# Designing an antibody Fv against a bacterial HicB family antitoxin

Target, a HicB family antitoxin: MKNSIDKYTYRIEWSEDDQCHVARCLEFPSLAAHGDTIEEALREIEYVVAESVKWMQEEGEAAPEPLGLKKFKGHLTLRIPPEKHRDLAIRCAEEGISLNRFILSRLAT

Starting antibody Fv: VH: QVQLQESGPGLVKPSETLSLTCTVSGFSVSSSYWHWVRQAPGKGLEWLGVIYGNRIMGYNTPFTSRLTISVDTSKNQFSLKLSSVTAADTAVYYCARGSAASPKHWGQGTLVTVSS VL: EIVLTQSPDFQSVTPKEKVTITCRASQSVSDYLHWYQQKPDQSPKLLIKHASTLQSGIPSRFSGSGSGTDFTLTINSLEAEDAATYYCQQVIGFLITFGQGTKLEIK

The two are predicted to dock like this:
């Protein structure tokens, strides 16, 4: 039975320098694979990732958790310069909204 | 098109280290899987090892104590060192580029003879 | 340790006939079985990946089949230039093994 490597996040891009498709797995940033087609590149990166997971398990190491399965609680802590913090607090007071709402309104693109 | 050329001494004395270099053109050595494979005269193919960039992915089990594969990115080359050679190490040595699972683009091969 | 056993070791064949070469693995390799052709004094050439996927530039008279432990390379209408030694190759983990080879000669 394959481990749940099909739940990892893969990216496949054409490389003009290599004249082939390059596949990567976000959970294994040091690994890559190549293929003459997108399908071949995907198959090759899945193979390398699957074998790396097996090797890690044989060594007693935990495989990375798939990014798509990670539970994010929506809580994060920012460390910012004190003067920036003051500026944000003033702008939030002027607009009548919380710091959280102000920051959320700027998280776009 | 990727091109590979093996180079190194054709004659090595027993107990010494066999050292070969594969010069790569048409592709970056730091972003692919590189294999060494050998073939004793009149015999079949014997895979030695594979690396990705400078990371060892695997060595064939009998060679783990004697084999080193390394990369020189400034010269776009990768190299083979096999220590403590005997006559049994006489072979044509090929370098190859491919996937982790299969060599695909092969050099021309170079014969190395281990003899006094 | 996977052993790949090819059959036959040697075959003398007539042009335009169908040729079948087999490769048996000592344990399952799924479809991670590849085929190579090596002509005299040349480096090996990858013919087929993953048991049945014909590589670019390889004539369509070559085909492969099988999964698990039993695999077949077929040449449907042999040409004189097909005289060569053929190897199967498997991978488990990052460890690669070749079969012992099958030499084809033209009568």
């Amino acid at each position: 039975m394959k481990n749940s490597i099909d739940k990892y996040t893969y990216r496949i891009e054409w490389s003009e320098d290599d004249q082939c498709h390059v596949a990567r797995c976000l959970e294994f940033p040091s690994l890559a694979a190549h293929g003459d087609t997108i399908e071949e590149a995907l198959r090759e990166i899945e193979y390398v990732v699957a074998e790396s997971v097996k090797w890690m398990q044989e060594e007693g190491e935990a495989a990375p958790e798939p990014l798509g399965l990670k539970k994010f609680k929506g809580h994060l802590t920012l460390r910012i310069p004190p003067e920036k913090h003051r500026d944000l607090a003033i702008r939030c007071a002027e607009e009548g909204i919380s710091l959280n709402r102000f920051i959320l309104s700027r998280l776009a693109t | 098109q990727v091109q590979l050329q093996e180079s190194g001494p054709g004659l090595v004395k027993p107990s010494e280290t066999l050292s070969l270099t594969c010069t790569v053109s048409g592709f970056s050595v730091s972003s692919s899987y590189w294999h060494w494979v050998r073939q004793a005269p009149g015999k079949g193919l014997e895979w030695l090892g594979v690396i990705y960039g400078n990371r060892i992915m695997g060595y064939n089990t009998p060679f783990t104590s004697r084999l080193t594969i390394s990369v020189d990115t400034s010269k776009n080359q990768f190299s083979l060192k096999l220590s403590s050679v005997t006559a049994a190490d006489t072979a044509v040595y090929y370098c190859a580029r491919g996937s982790a699972a299969s060599p695909k683009h092969w050099g021309q091969g170079t014969l190395v003879t281990v003899s006094s | 340790e996977i052993v790949l056993t090819q059959s036959p070791d040697f075959q003398s064949v007539t042009p335009k006939e169908k040729v079948t070469i087999t490769c048996r693995a000592s344990q399952s390799v799924s479809d991670y079985l590849h085929w190579y052709q090596q002509k005299p004094d040349q480096s090996p050439k990858l013919l087929i990946k993953h048991a049945s996927t014909l590589q670019s530039g390889i004539p369509s008279r070559f085909s492969g089949s099988g999964s698990g432990t039993d695999f077949t390379l077929t040449i449907n209408s042999l040409e004189a230039e097909d005289a060569a030694t053929y190897y199967c190759q498997q991978v488990i983990g990052f460890l690669i093994t070749f079969g012992q080879g099958t030499k084809l000669e033209i009568k």

The target site spans a helical face (Glu40, Arg43, Glu44, Tyr47, Val48, Glu51, Trp55), a loop and strand stretch from Ser30 to Asp36, and residues around Asp18. Binder residues carry H: for the heavy chain or L: for the light, and target residues have no prefix. Numbering is sequential along each chain.

Nothing here is measured: a model predicts every structure and every effect on binding. Each design is compared with the parent sequence, the best one so far.

## H:S31D + L:G93N + L:L95R

Where does H:S31D + L:G93N + L:L95R belong: stronger binder, weaker binder, or no change?

Prediction: Weaker binder.

In the parent sequence, the H:Ser31 backbone hydrogen-bonds to His34, and the L:Gly93 backbone to Tyr47 and Glu51. L:Leu95 has no steady contact. Replacing glycine may strain its loop, but this design cannot be placed reliably, so the cause is uncertain. The replacements are dropped.

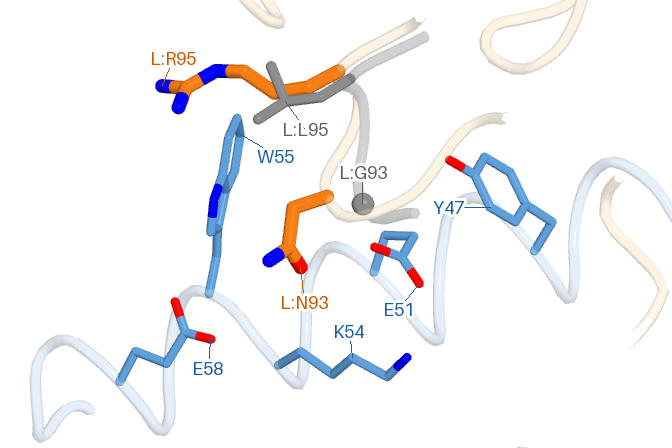
L:G93N and L:L95R near Tyr47, Glu51 and Trp55, with old side chains gray, new ones orange and target residues blue. Here and below, any dashes link polar atoms that lie close in one sampled model; the discussion ignores those that don't recur across predictions.

## L:I92V

Would L:I92V change how the antibody binds?

Prediction: No, it binds essentially no differently.

L:Ile92 only grazes Tyr47 and Glu51, so losing a methyl group plausibly costs little, although the new pose is uncertain. Isoleucine stays.

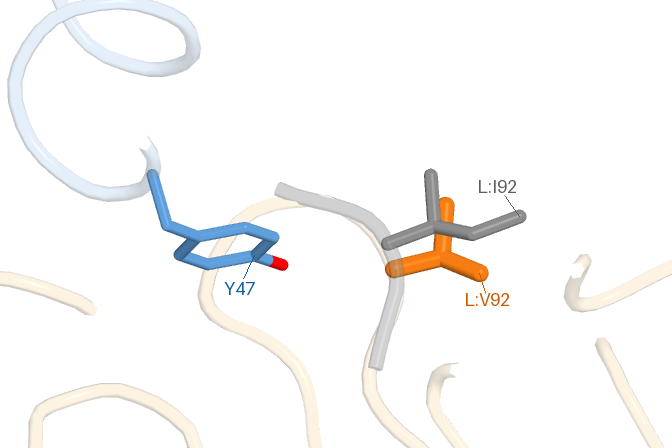
L:I92V beside Tyr47.

## H:S99K + L:D31S

Does H:S99K + L:D31S make a better binder?

Prediction: No, a worse one.

H:Ser99 hydrogen-bonds to Glu44, and L:Asp31 forms a salt bridge with Arg43. Serine cannot supply that charge, and lysine may be too long for its site, but no dependable pose confirms either explanation. Neither is kept.

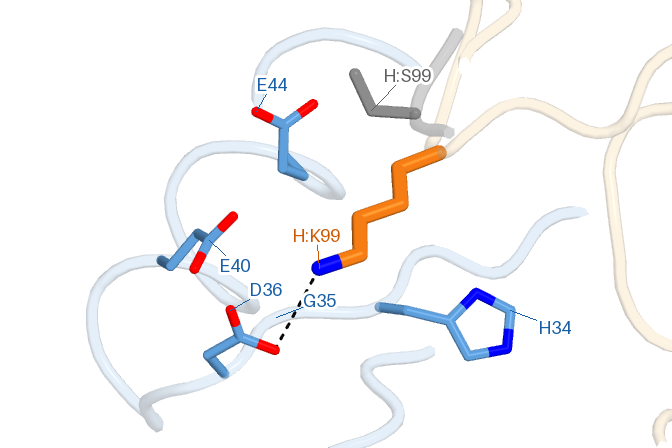
H:S99K near His34, Asp36 and Glu44.

## H:A101T

Could you tell me whether H:A101T improves affinity?

Prediction: Yes, affinity improves.

Both alanine and threonine rest against Tyr47 from CDR-H3, so the contacts alone do not explain the gain. Threonine's added methyl and hydroxyl may fit the helix surface more closely. This design becomes the parent sequence.

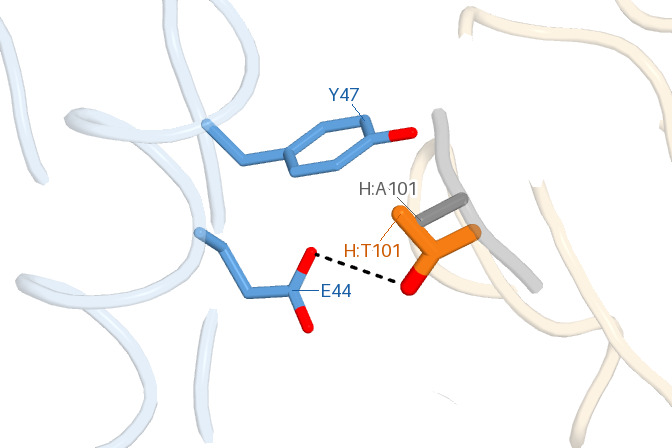
H:A101T beside Glu44 and Tyr47.

## H:S28Y + H:S102Y

Does the antibody bind better with H:S28Y + H:S102Y?

Prediction: Yes, better.

Neither serine has a steady contact. H:Tyr28 has none either, but H:Tyr102 reaches Glu40 with a hydrogen bond. L:Lys49 also trades its Glu44 salt bridge for one with Asp36 and leans on Glu40, while L:His50 gains a hydrogen bond to Glu44. H:Tyr102 looks the likelier contributor, though it is not tested alone. Both carry forward.

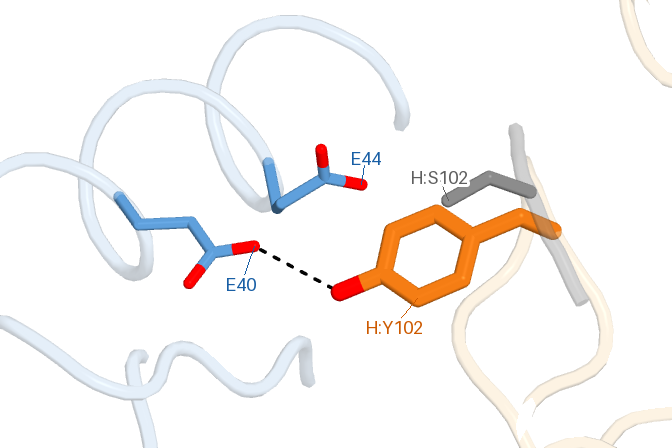
H:S102Y near Glu40 and Glu44.

## H:Y33R + H:T101I + L:Y32F

How would you sort H:Y33R + H:T101I + L:Y32F: stronger, weaker, or unchanged?

Prediction: A far weaker binder.

Each original residue makes a hydrogen bond: H:Tyr33 to the Ala32 backbone, H:Thr101 to Glu44 in the current parent sequence, and L:Tyr32 to Arg43. Removing their hydroxyls may explain the loss, though the new complex cannot be modelled with confidence. The parent sequence stands.

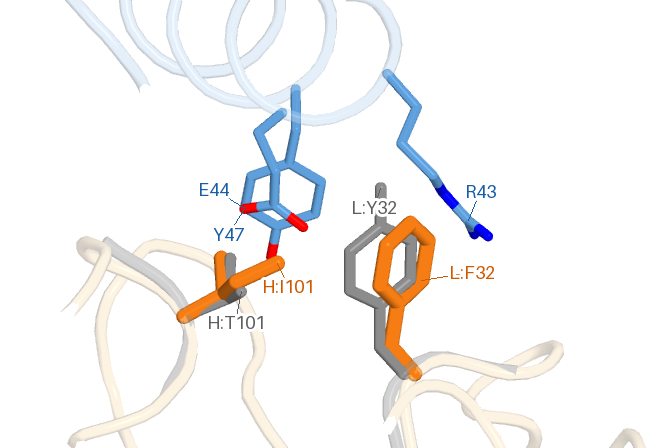
L:Y32F and H:T101I, laid onto the earlier design's pose, near Arg43, Glu44 and Tyr47.

## H:M57F + H:S99R + L:F94Y

Would the antibody bind any differently with H:M57F + H:S99R + L:F94Y?

Prediction: Yes, much more weakly.

H:Met57 only brushes Trp55, whereas H:Phe57 meets Val48. H:Arg99 engages His34, Gly35 and Asp36 but gives up serine's hydrogen bond to Glu44. L:Tyr94 keeps Val48 and Glu51 but loses Trp55. The bonds from L:Tyr32 to Arg43 and L:His50 to Glu44 also disappear. The new contacts apparently cannot repay these losses along the helix, and the design is set aside.

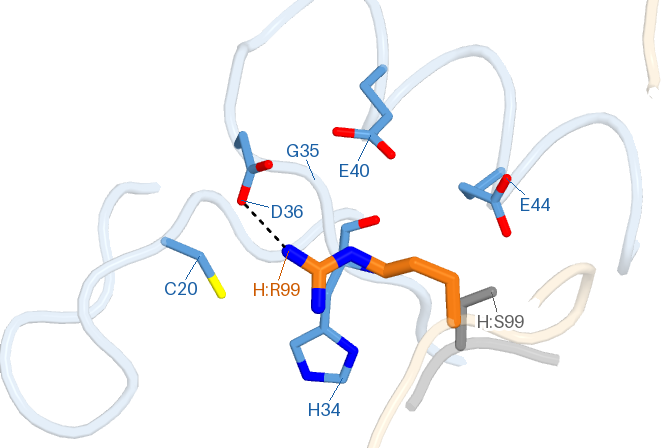
H:S99R among His34, Gly35, Asp36 and Glu44.

## H:T101M + L:D31Q

Is this a better binder with H:T101M + L:D31Q?

Prediction: No, a worse one.

The antibody adopts a different pose. H:Met101 lies against Phe28 instead of Glu44 and Tyr47, and neutral L:Gln31 loses the Arg43 salt bridge. The original pair probably helps position the antibody on the helix, and both are retained.

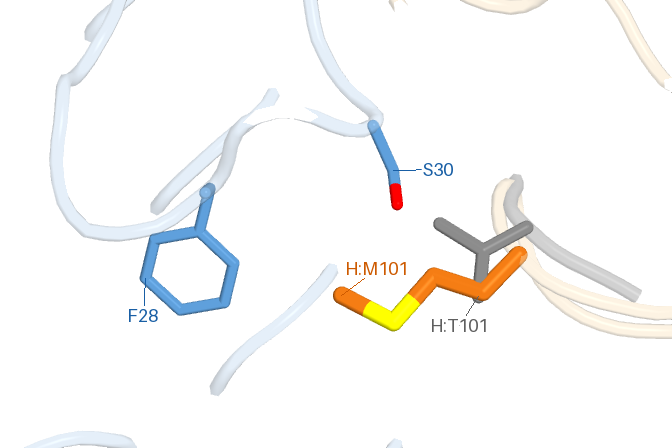
H:T101M near Phe28 and Ser30, with the old binder laid onto the new pose.

## H:Y52F + H:I56P + H:S99T

Would you say that H:Y52F + H:I56P + H:S99T improves affinity?

Prediction: Yes, affinity rises.

H:Phe52 sheds a hydroxyl, keeps Ala32 and adds nonpolar Leu31. H:Pro56 gives up only a glancing touch on Trp55. H:Thr99 preserves the Glu44 hydrogen bond while packing against His34 and Glu44, and H:Thr101 now nestles against Glu44 too. Closer packing is a plausible cause, though no single replacement can take the credit. All three enter the parent sequence.

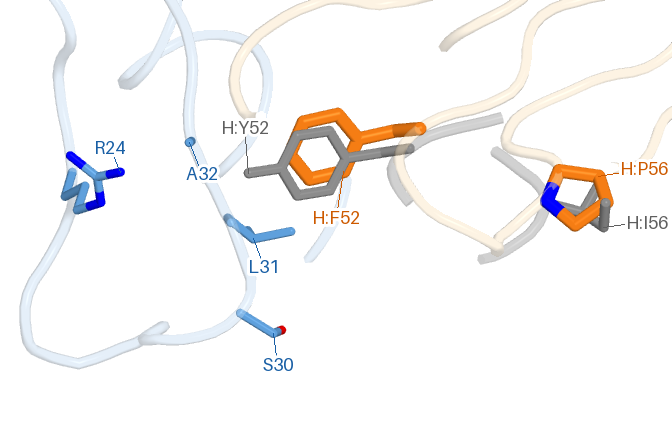
H:Y52F and H:I56P with Ser30, Leu31 and Ala32.

## H:S31F + H:Y102K

Does H:S31F + H:Y102K help the antibody bind?

Prediction: No, it binds worse.

H:Ser31 sits against Ala33 and bonds through its backbone to His34. Bulky phenylalanine loses both contacts and merely skims Arg24. H:Lys102 replaces tyrosine's hydrogen bond with salt bridges to Glu40 and Glu44, and H:Arg97 and H:Gly98 gain bonds to His34. However, light-chain packing on Arg43 and Glu40 is reduced. Lost fit seems to outweigh the added charge pairing, so neither replacement stays.

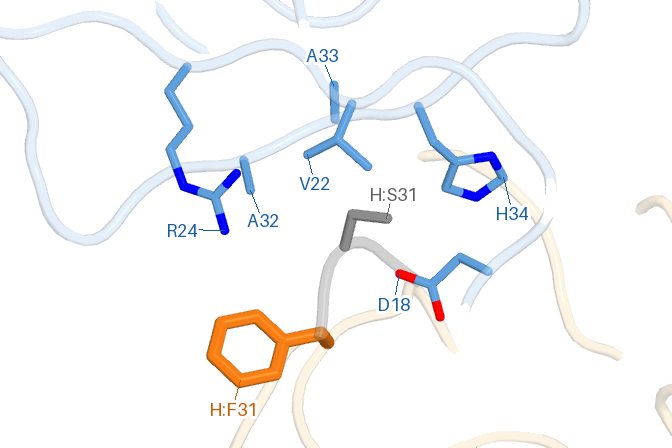
H:S31F near Arg24, Ala33 and His34.

## H:F52M + H:K104F + L:Y32V

Which bin fits H:F52M + H:K104F + L:Y32V: stronger, weaker, or no change?

Prediction: A much weaker binder.

H:Met52 loses the ring's packing on Leu31 and scarcely reaches Ala32. H:Phe104 cannot replace lysine's salt bridge with Asp36. Short L:Val32 loses Tyr47 and the hydrogen bond to Arg43. The damage is probably shared across these sites, and the design is discarded.

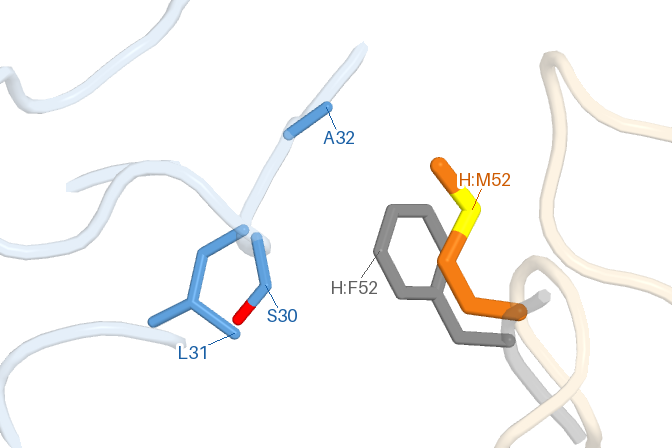
H:F52M beside Ser30, Leu31 and Ala32.

## L:I92R

Would L:I92R make any difference to binding?

Prediction: No, essentially none.

Arginine, like isoleucine, only grazes Tyr47, and L:His50 loses its Glu40 packing at no evident cost. Together with the valine result, this suggests a tolerant edge position. The parent sequence is unchanged.

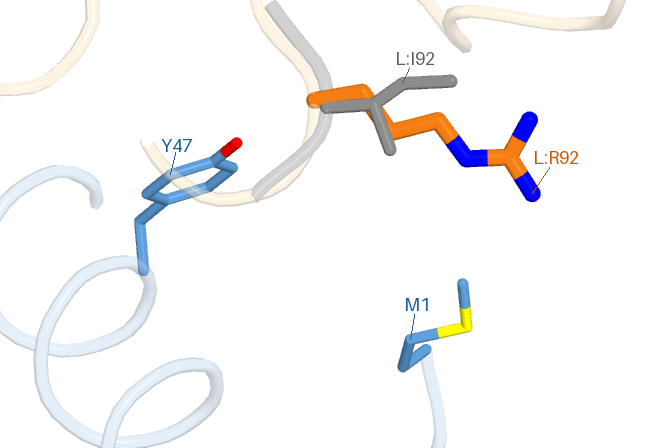
L:I92R with Met1 and Tyr47.

## H:R97Y

Does H:R97Y make the antibody a better binder?

Prediction: No, it is no different.

H:Arg97 lightly touches Asp18, Cys20 and His34, while tyrosine makes no lasting contact. Those marginal touches appear to contribute little. Arginine stays.

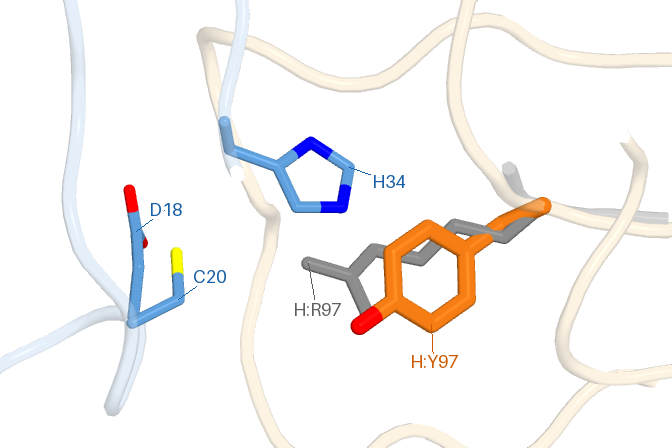
H:R97Y near Asp18, Cys20 and His34.

## H:F52L + L:D31P + L:H50A

Can you tell whether H:F52L + L:D31P + L:H50A improves affinity?

Prediction: No, affinity drops sharply.

H:Leu52 keeps Leu31 but loses Ala32. L:Pro31 forfeits the Arg43 salt bridge, and L:Ala50 loses histidine's contacts with Glu40, Arg43 and Glu44. L:Tyr32 also lets go of Arg43. Dismantling this polar network probably accounts for much of the drop. None is kept.

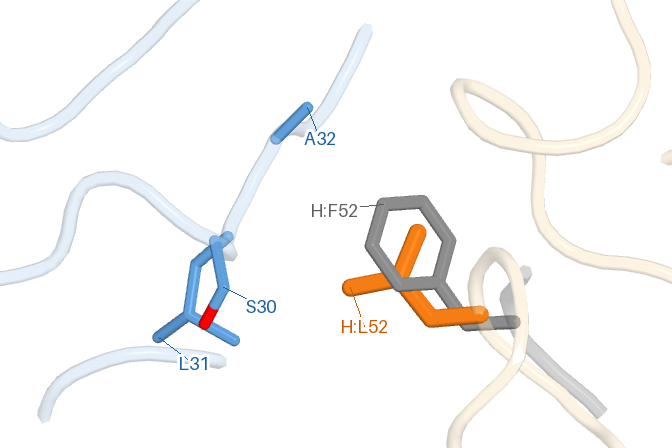
H:F52L beside Ser30, Leu31 and Ala32.

## H:S32L + H:Y33L

Does the antibody bind better with H:S32L + H:Y33L?

Prediction: No, far worse.

H:Leu32, like serine, hardly meets His34. H:Leu33 loses tyrosine's hydrogen bond to the Ala32 backbone and only skims Ala32 through His34. That loss is the clearest suspect, although extra bulk at H:Leu32 could also distort the loop. Both are dropped.

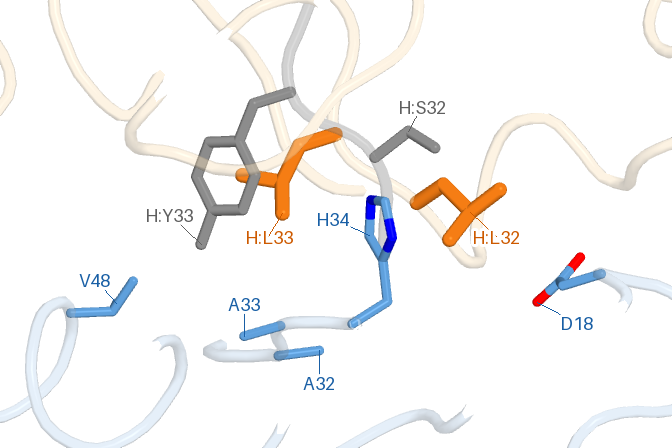
H:Y33L and H:S32L near Ala32, Ala33 and His34.

## The final design

The best design carries H:S28Y + H:Y52F + H:I56P + H:S99T + H:A101T + H:S102Y. It is predicted to bind far better than the start, with moderate confidence in the modelled interface.

Final sequence: VH: QVQLQESGPGLVKPSETLSLTCTVSGFYVSSSYWHWVRQAPGKGLEWLGVIFGNRPMGYNTPFTSRLTISVDTSKNQFSLKLSSVTAADTAVYYCARGTATYPKHWGQGTLVTVSS VL: EIVLTQSPDFQSVTPKEKVTITCRASQSVSDYLHWYQQKPDQSPKLLIKHASTLQSGIPSRFSGSGSGTDFTLTINSLEAEDAATYYCQQVIGFLITFGQGTKLEIK

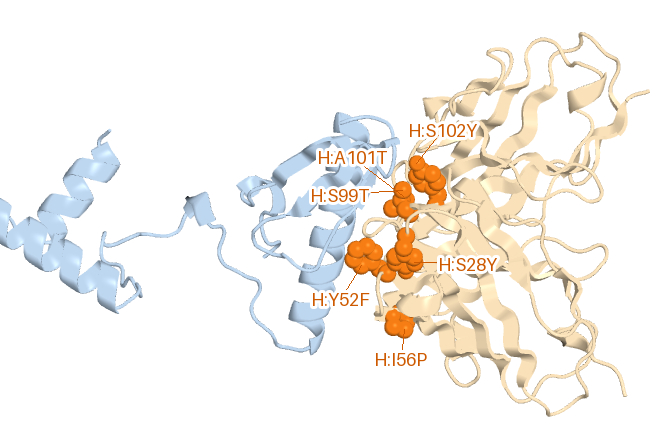
The final complex, with the target pale blue, the binder pale orange and side chains that differ from the start as orange spheres.

## What this target wants

Along the helix, the predictions favor hydroxyl-bearing side chains: compact H:Thr99 and H:Thr101 at Glu44, and the longer H:Tyr102 at Glu40. They also favor keeping the charge partners, with L:Asp31 opposite Arg43, H:Lys104 opposite Asp36, and L:Lys49 opposite Asp36 and Glu40. The rings of L:Tyr32, L:His50 and L:Phe94 cover the helical face.

Along Leu31 to His34, the preferred set is small H:Ser31, hydrogen-bonding H:Tyr33 and aromatic H:Phe52. Peripheral L:Ile92 and H:Arg97 tolerate the replacements tried, without gain.

The predictions argue against long basic side chains in place of H:Thr99, larger nonpolar ones in place of H:Thr101, and losing the interface rings or the charge of L:Asp31. Most of these lessons are inferred from combined replacements, and only H:A101T shows a predicted gain on its own.